Side-chain swaps in a nanobody against a BppU N-terminal domain-containing protein

The target is a BppU N-terminal domain-containing protein, possibly just one domain of it. The site consists of several strands and neighboring loops, with both hydrophobic and charged side chains.

Target sequence: MSFFVVKNRIHLTRGDSAEFDLTIRDRVTGSVFIPGDGDRLTFTLKRFITDKDPVLTKTLGQGIRQEQDSCVLVFLPEDTRHLSCGRYIYEVKLVRGTGYTDTIIPARDFFLERSVMERGTE

Starting nanobody (VHH) sequence: QLQLVESGGGLVQAGGSMRLSCAASGTGTIGKGGWHRQAPGKQRELVAKIIGDRTRYDDSVKGRFTISRDNTKNTVYLQMNSLKVEDTAVYYCAASPEDIIQPRYWGQGTQVTVSS

This is the structural model for those sequences.
């Protein structure tokens, strides 16, 4: 596969499709969190942590698919084919309907890599 | 990285039972496992999912199908009872290793055919 994760660092070949399972657990109890209707889960991608505007954002219903009690982060070719290859940073945040906010994955590396097979860039 | 191989499919009469297996090899242990199915001309759909000890089922299979796993064999199972003709499909295993974010892996599929 052209995508993988090492220590929460994401590697994705530019222009490829990919699915990543997100499993949110309470660190103390180990219980799996199941997003409710008022909850927001947001994946945010930036070149630099100090940038104001993300280069890519994904949310529940728009790039994050809920499959009953789990969440799938989905990348389509059009998400990345216009981006420069190289190192980015991403984070995942949960905002509950009550306003409670938690950084599920603190800022981590996202490596967008050049395609070995050039046919996949369209 | 996980490589997933499904087995146990085949032909069965309506009302019968069948058990599917999904064995994972490579580096890592299954943390999240699941079964999806795709009937001819239809989209692939979730059938059952297991995370730790928690299980979830599509409404169409509740009470008839049971998902389970054996961590010592790094294997996920789908026990299918009271099979119906509409259960005919290619069944695909999906799995990802334990962690907050991991790639989802897919098996190649196994055919289940339920005859009346």
């Amino acid at each position: 596969m052209s995508f993988f994760v090492v220590k929460n660092r994401i590697h994705l070949t530019r222009g490829d499709s990919a699915e990543f399972d997100l499993t949110i657990r309470d660190r103390v109890t180990g219980s799996v969190f199941i997003p409710g209707d008022g909850d927001r889960l947001t994946f945010t991608l930036k070149r630099f942590i100090t940038d104001k505007d993300p280069v890519l954002t994904k949310t529940l219903g728009q790039g994050i698919r809920q499959e009953q009690d789990s969440c799938v982060l989905v990348f389509l070719p059009e998400d990345t084919r216009h981006l420069s290859c190289g190192r980015y940073i991403y984070e995942v945040k949960l905002v509950r309907g009550t306003g409670y906010t938690d950084t599920i994955i603190p800022a981590r590396d996202f490596f967008l890599e050049r395609s070995v097979m050039e046919r996949g860039t369209e | 990285q996980l490589q997933l191989v499904e087995s146990g499919g085949g032909l069965v009469q309506a009302g019968g039972s069948m058990r599917l297996s999904c064995a994972a090899s490579g580096t890592g242990t299954i943390g999240k496992g699941g079964w999806h199915r795709q009937a001819p001309g239809k989209q692939r759909e979730l059938v059952a999912k297991i995370i730790g000890d928690r299980t979830r089922y599509d409404d169409s299979v509740k009470g008839r199908f049971t998902i389970s796993r054996d961590n010592t064999k790094n294997t996920v199972y789908l026990q299918m009872n009271s099979l119906k003709v509409e259960d005919t499909a290619v069944y695909y295993c999906a799995a990802s290793p334990e962690d907050i974010i991991q790639p989802r892996y897919w098996g190649q599929g196994t055919q289940v055919t339920v005859s009346s």

Every structure here is predicted, and every change in binding is a model's assessment of that structure, not a measurement. Residues are numbered sequentially along each chain, without an antibody numbering scheme. Each step makes one swap in the incumbent, the best design so far, and is judged against it.

1. Q: In the binder's CDR1, Lys32 forms a salt bridge with target Asp21 and a hydrogen bond with target Thr23. What does K32L do?

A: The variant is superior by the score and becomes the incumbent. Leu32 gives up both polar links but still rests against Asp21, and binder Ile51 gains contact with target Asp69. The lysine's links may not have repaid the cost of partly burying its charge.

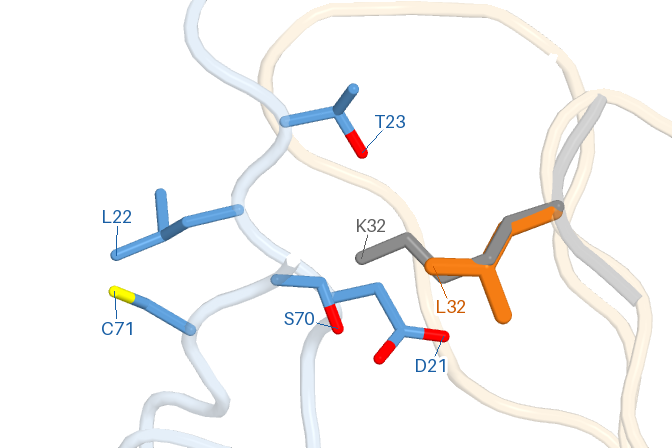
K32L near target Asp21 and Thr23, with the old side chain in gray, the new one in orange and target residues in blue. Throughout, dashed lines are the polar contacts of just the one model drawn; the description keeps to bonds found in a majority of the models.

2. Q: Binder Ile100, in CDR3, pairs its backbone with target Thr23 and leans on target Ile104 and Ile105. How does I100M fare?

A: It is inferior by the score, so isoleucine stays. Met100 keeps those partners, but binder Ile101 loses target Ile10, and binder Trp106 loses its hydrogen bond to target Glu19. The longer side chain may nudge the loop out of place.

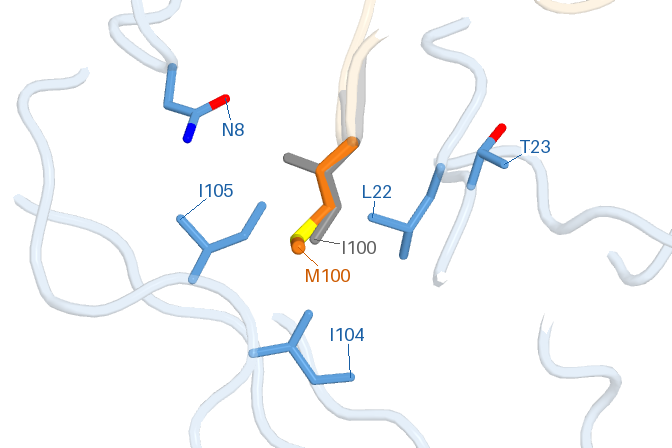
I100M with target Thr23, Ile104 and Ile105.

3. Q: The binder's CDR3 Arg104 makes a backbone hydrogen bond with target Glu19 and salt bridges with target Asp21 and Glu67, close to target Arg65. What follows from R104W?

A: By the score the result is far inferior, and it is dropped. The model cannot place this variant reliably. A bulky neutral ring presumably cannot replace a positive charge amid these acids.

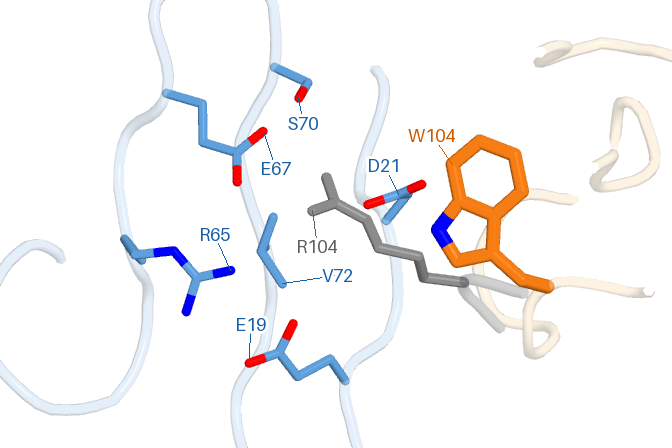
R104W with target Glu19, Asp21, Arg65 and Glu67.

4. Q: Binder Arg54, in CDR2, forms a salt bridge with target Asp69. How does R54N compare?

A: The two are about level by the score, and the incumbent stands. Asn54 only grazes target Val32 and Asp69. The lost bridge seems to be worth little, perhaps because binder Arg56 also pairs with Asp69.

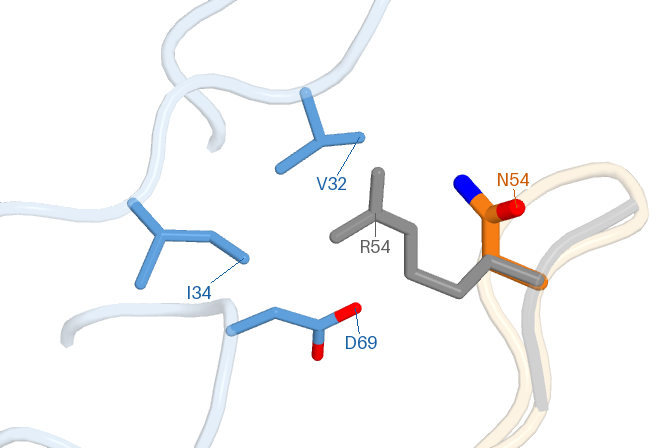
R54N with target Val32, Ile34 and Asp69.

5. Q: Gln102 in the binder's CDR3 is hydrogen-bonded to target Asp21, backbone to backbone. What happens with Q102H?

A: This swap is far inferior by the score and is set aside. No dependable binding arrangement emerges. The backbone bond alone does not explain this, though a rigid ring may fit poorly where flexible glutamine lies.

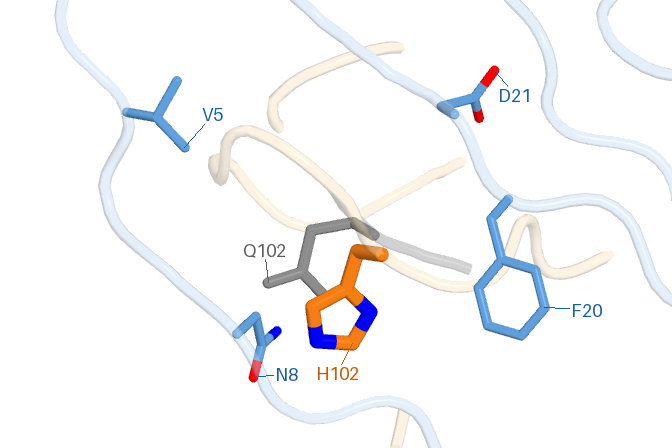
Q102H with target Val5, Asn8, Phe20 and Asp21.

6. Q: Binder Arg104 lies against target Glu19 and bridges to target Asp21 and Glu67. What is the effect of R104N?

A: Asparagine is far inferior by the score, so arginine remains. The predicted complex is too uncertain to read. Since a small polar residue and a large aromatic one both fail, the position probably needs arginine's charge and reach.

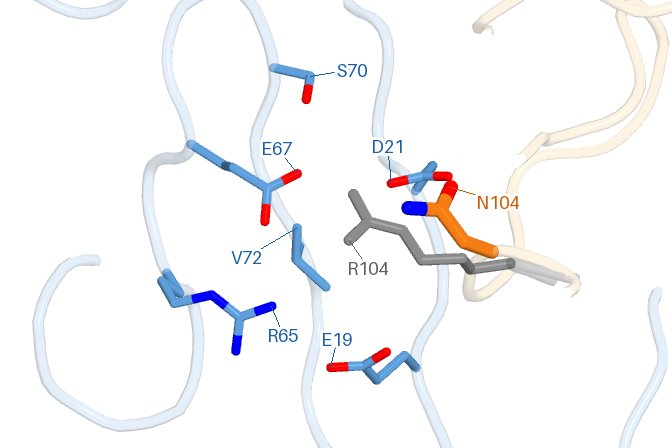
R104N, laid onto the earlier design's pose, with target Glu19, Asp21 and Glu67.

7. Q: Binder Gly52, in CDR2, has no consistent contact with the target. What does G52D bring?

A: It brings a design that is superior by the score, and Asp52 is carried forward. The new carboxylate forms a salt bridge with target Arg25. The gain likely comes from pairing a charge that glycine has no side chain to reach.

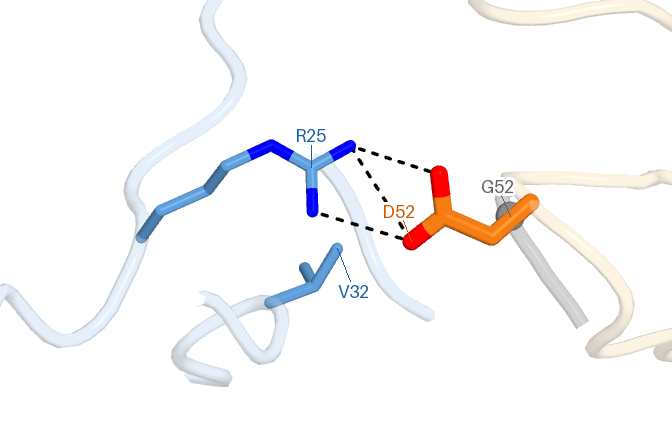
G52D with target Arg25 and Val32.

8. Q: Pro97 in the binder's CDR3 makes no lasting target contact. Where does P97G rank?

A: The score is essentially unchanged, and proline is retained. Gly97 does not engage the target either, which suggests that the loop does not depend on a rigid ring here.

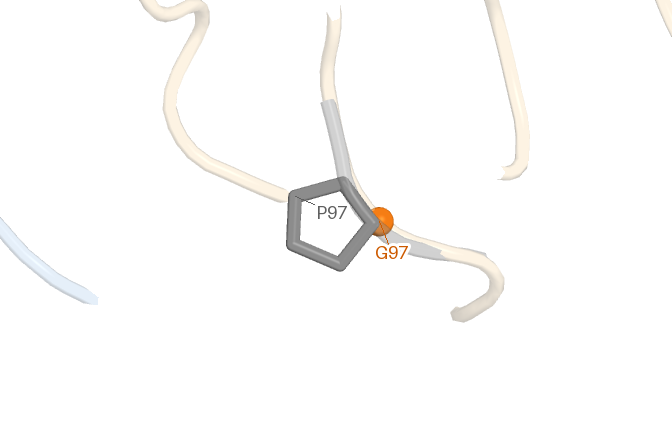
P97G, with no target residue close enough to draw.

9. Q: Binder Ile51, in CDR2, sits against target Val32. How does I51L turn out?

A: It roughly ties by the score, leaving the incumbent in place. Leu51 touches the same valine, so either branched hydrocarbon appears to serve.

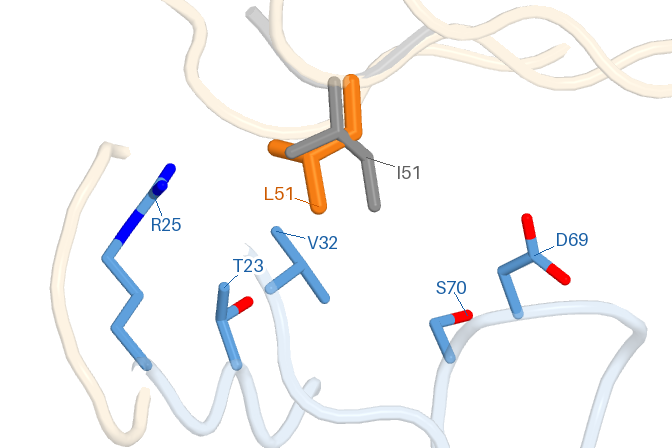
I51L with target Thr23, Arg25 and Val32.

10. Q: With binder Ile51 still against target Val32, what does I51K do?

A: Lysine is inferior by the score and is not kept. It touches Val32 and hydrogen-bonds to target Thr23, but brings its charge near target Arg25, while binder Lys49 loses its close fit against target Glu67. Repulsion and the cost of shedding water may outweigh the new bond.

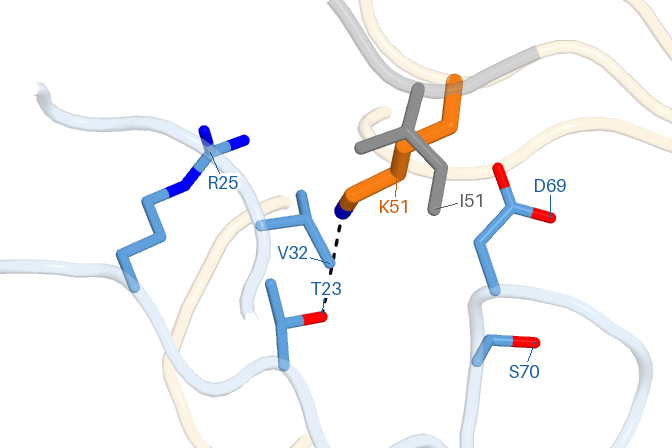
I51K with target Thr23, Arg25 and Val32.

11. Q: Binder Glu98, in CDR3, makes a salt bridge with target Arg25. What comes of E98P?

A: The variant is far inferior by the score, so Glu98 stays. The model finds no trustworthy placement for it. Proline removes the charge and also restricts the backbone, and either could be responsible.

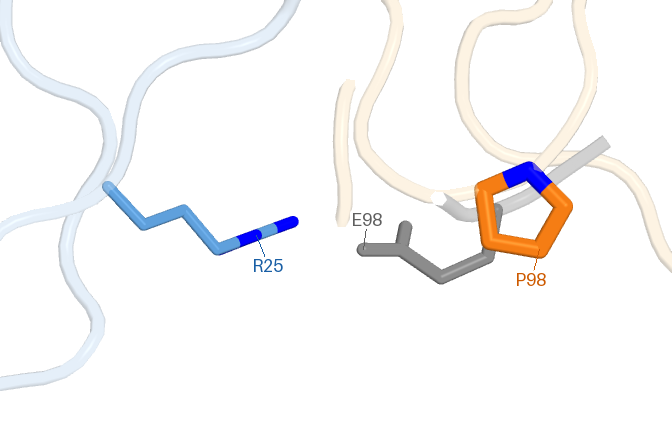
E98P, laid onto the earlier design's pose, with target Arg25.

12. Q: Binder Ile51 offers a nonpolar surface to target Val32. How does I51E compare?

A: By the score it is far inferior, and isoleucine holds its place. Glu51 hydrogen-bonds to target Thr23 and forms a salt bridge with target Arg25, attractive contacts that do not explain the result. It does lose Val32, however. With leucine tolerated and both charges penalized, this spot seems to prefer a hydrophobic side chain.

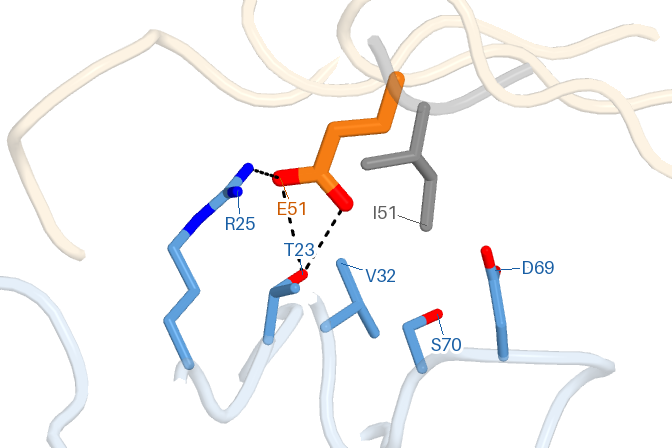
I51E with target Thr23, Arg25 and Val32.

13. Q: The binder's CDR3 Pro103 nestles among target Phe3, Phe4, Val5 and Phe20. What happens with P103L?

A: The swap proves inferior by the score and is discarded. Of those partners, Leu103 keeps only Phe20. Binder Ile101 loses target Ile10 and binder Tyr105 loses target Met1, although binder Arg104 gains a salt bridge with target Glu19. Proline's compact ring probably suits this patch and helps position its neighbors.

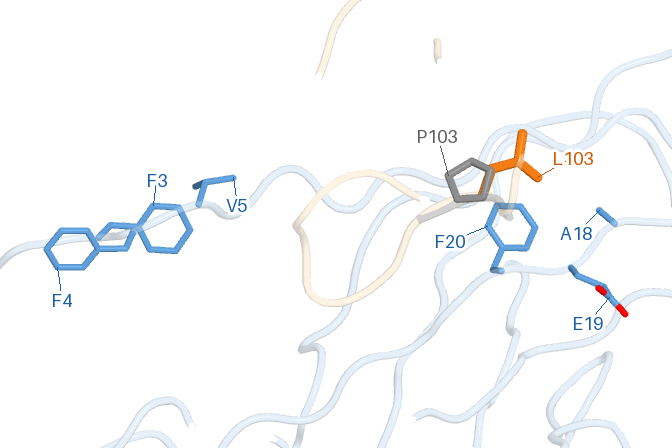
P103L with target Phe3, Phe4, Val5 and Phe20.

14. Q: Binder Asp99, in CDR3, only brushes target Asn8 and Thr23. What does D99G yield?

A: Glycine is superior by the score and joins the incumbent. Gly99 has just a faint contact with Thr23, so the contacts do not account for the gain. Glycine may relax the loop's turn, or remove a charge that has no partner.

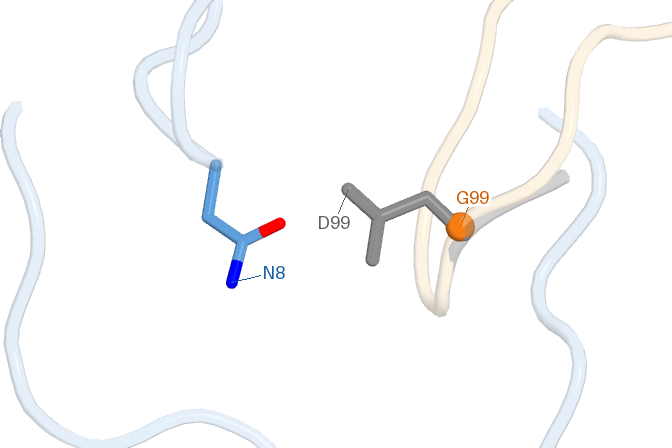
D99G with target Asn8.

15. Q: Binder Ile100 has a backbone bond to target Thr23 and contacts with target Ile104 and Ile105. Where does I100N land?

A: It comes out about even by the score, so Ile100 remains. Asn100 keeps the backbone bond and the Ile105 contact while losing target Ile104. Given the methionine result, compact size may matter more here than hydrophobicity.

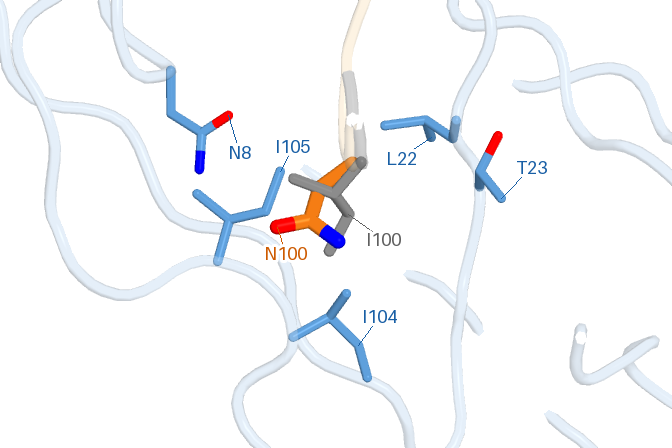
I100N with target Thr23, Ile104 and Ile105.

16. Q: Tyr57 in the binder's CDR2 has only a glancing contact with target Gln68. What is the effect of Y57L?

A: The score hardly separates them, and tyrosine stays. Leu57 skims the same glutamine, suggesting that the aromatic ring adds little to this interface.

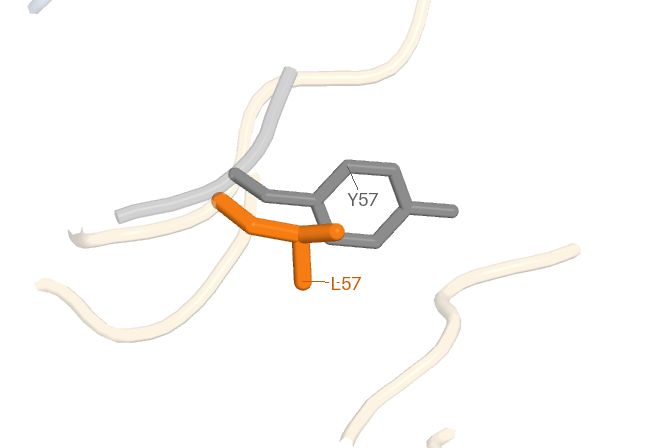
Y57L, with no target residue near enough to be shown.

17. Q: Binder Ile100 lies beside target Ile104 and Ile105, its backbone bonded to target Thr23. How does I100F fare?

A: Phenylalanine is far inferior by the score and is rejected. The prediction settles on no reliable complex. With asparagine tolerated and methionine penalized, a likely reading is that the ring is too bulky and disturbs the backbone pairing.

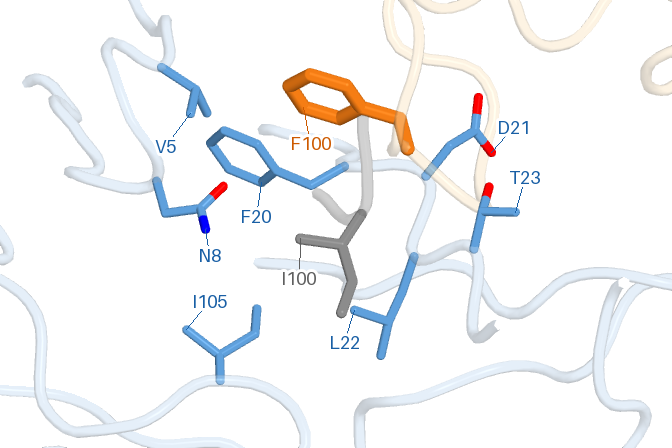
I100F, laid onto the earlier design's pose, with target Leu22, Thr23 and Ile105.

The best design of the series carries K32L, G52D and D99G. It is far superior to the start by the score, and its interface is predicted with confidence.

Final sequence: QLQLVESGGGLVQAGGSMRLSCAASGTGTIGLGGWHRQAPGKQRELVAKIIDDRTRYDDSVKGRFTISRDNTKNTVYLQMNSLKVEDTAVYYCAASPEGIIQPRYWGQGTQVTVSS

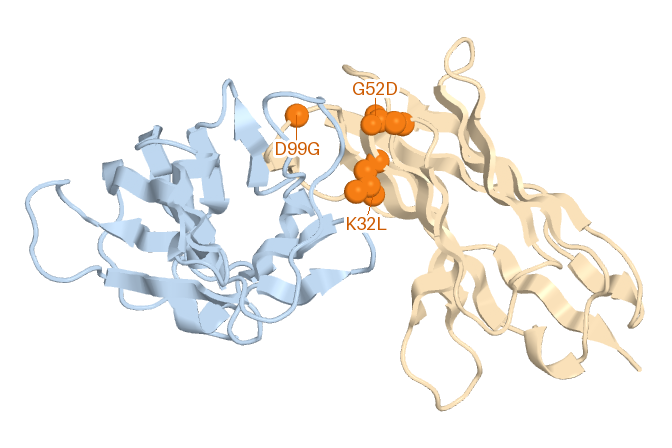
The whole final complex, with the target in pale blue, the binder in pale orange and the side chains that differ from the start as orange spheres.

Against this target, the predictions favor a CDR3 that runs alongside a target strand, with the backbones of binder residues 100, 102 and 104 bonded to target Thr23, Asp21 and Glu19. Within that binder stretch they favor a compact residue at 100, glutamine at 102, proline at 103 against the aromatic patch, and arginine at 104 among the acids. Binder Ile101, never varied, covers a largely hydrophobic surface that includes target Ile10, Phe20, Leu22 and Ile105.

Around this core, the model prefers a binder with leucine at 32, a branched hydrophobic residue at 51, aspartate at 52 facing target Arg25, and glycine at 99. Binder positions 54, 57 and 97 each tolerate the one alternative tried. For predicted binding, the things to avoid are long or bulky side chains at 100, either charge at 51, proline at 98, histidine at 102, leucine at 103 and the loss of arginine at 104.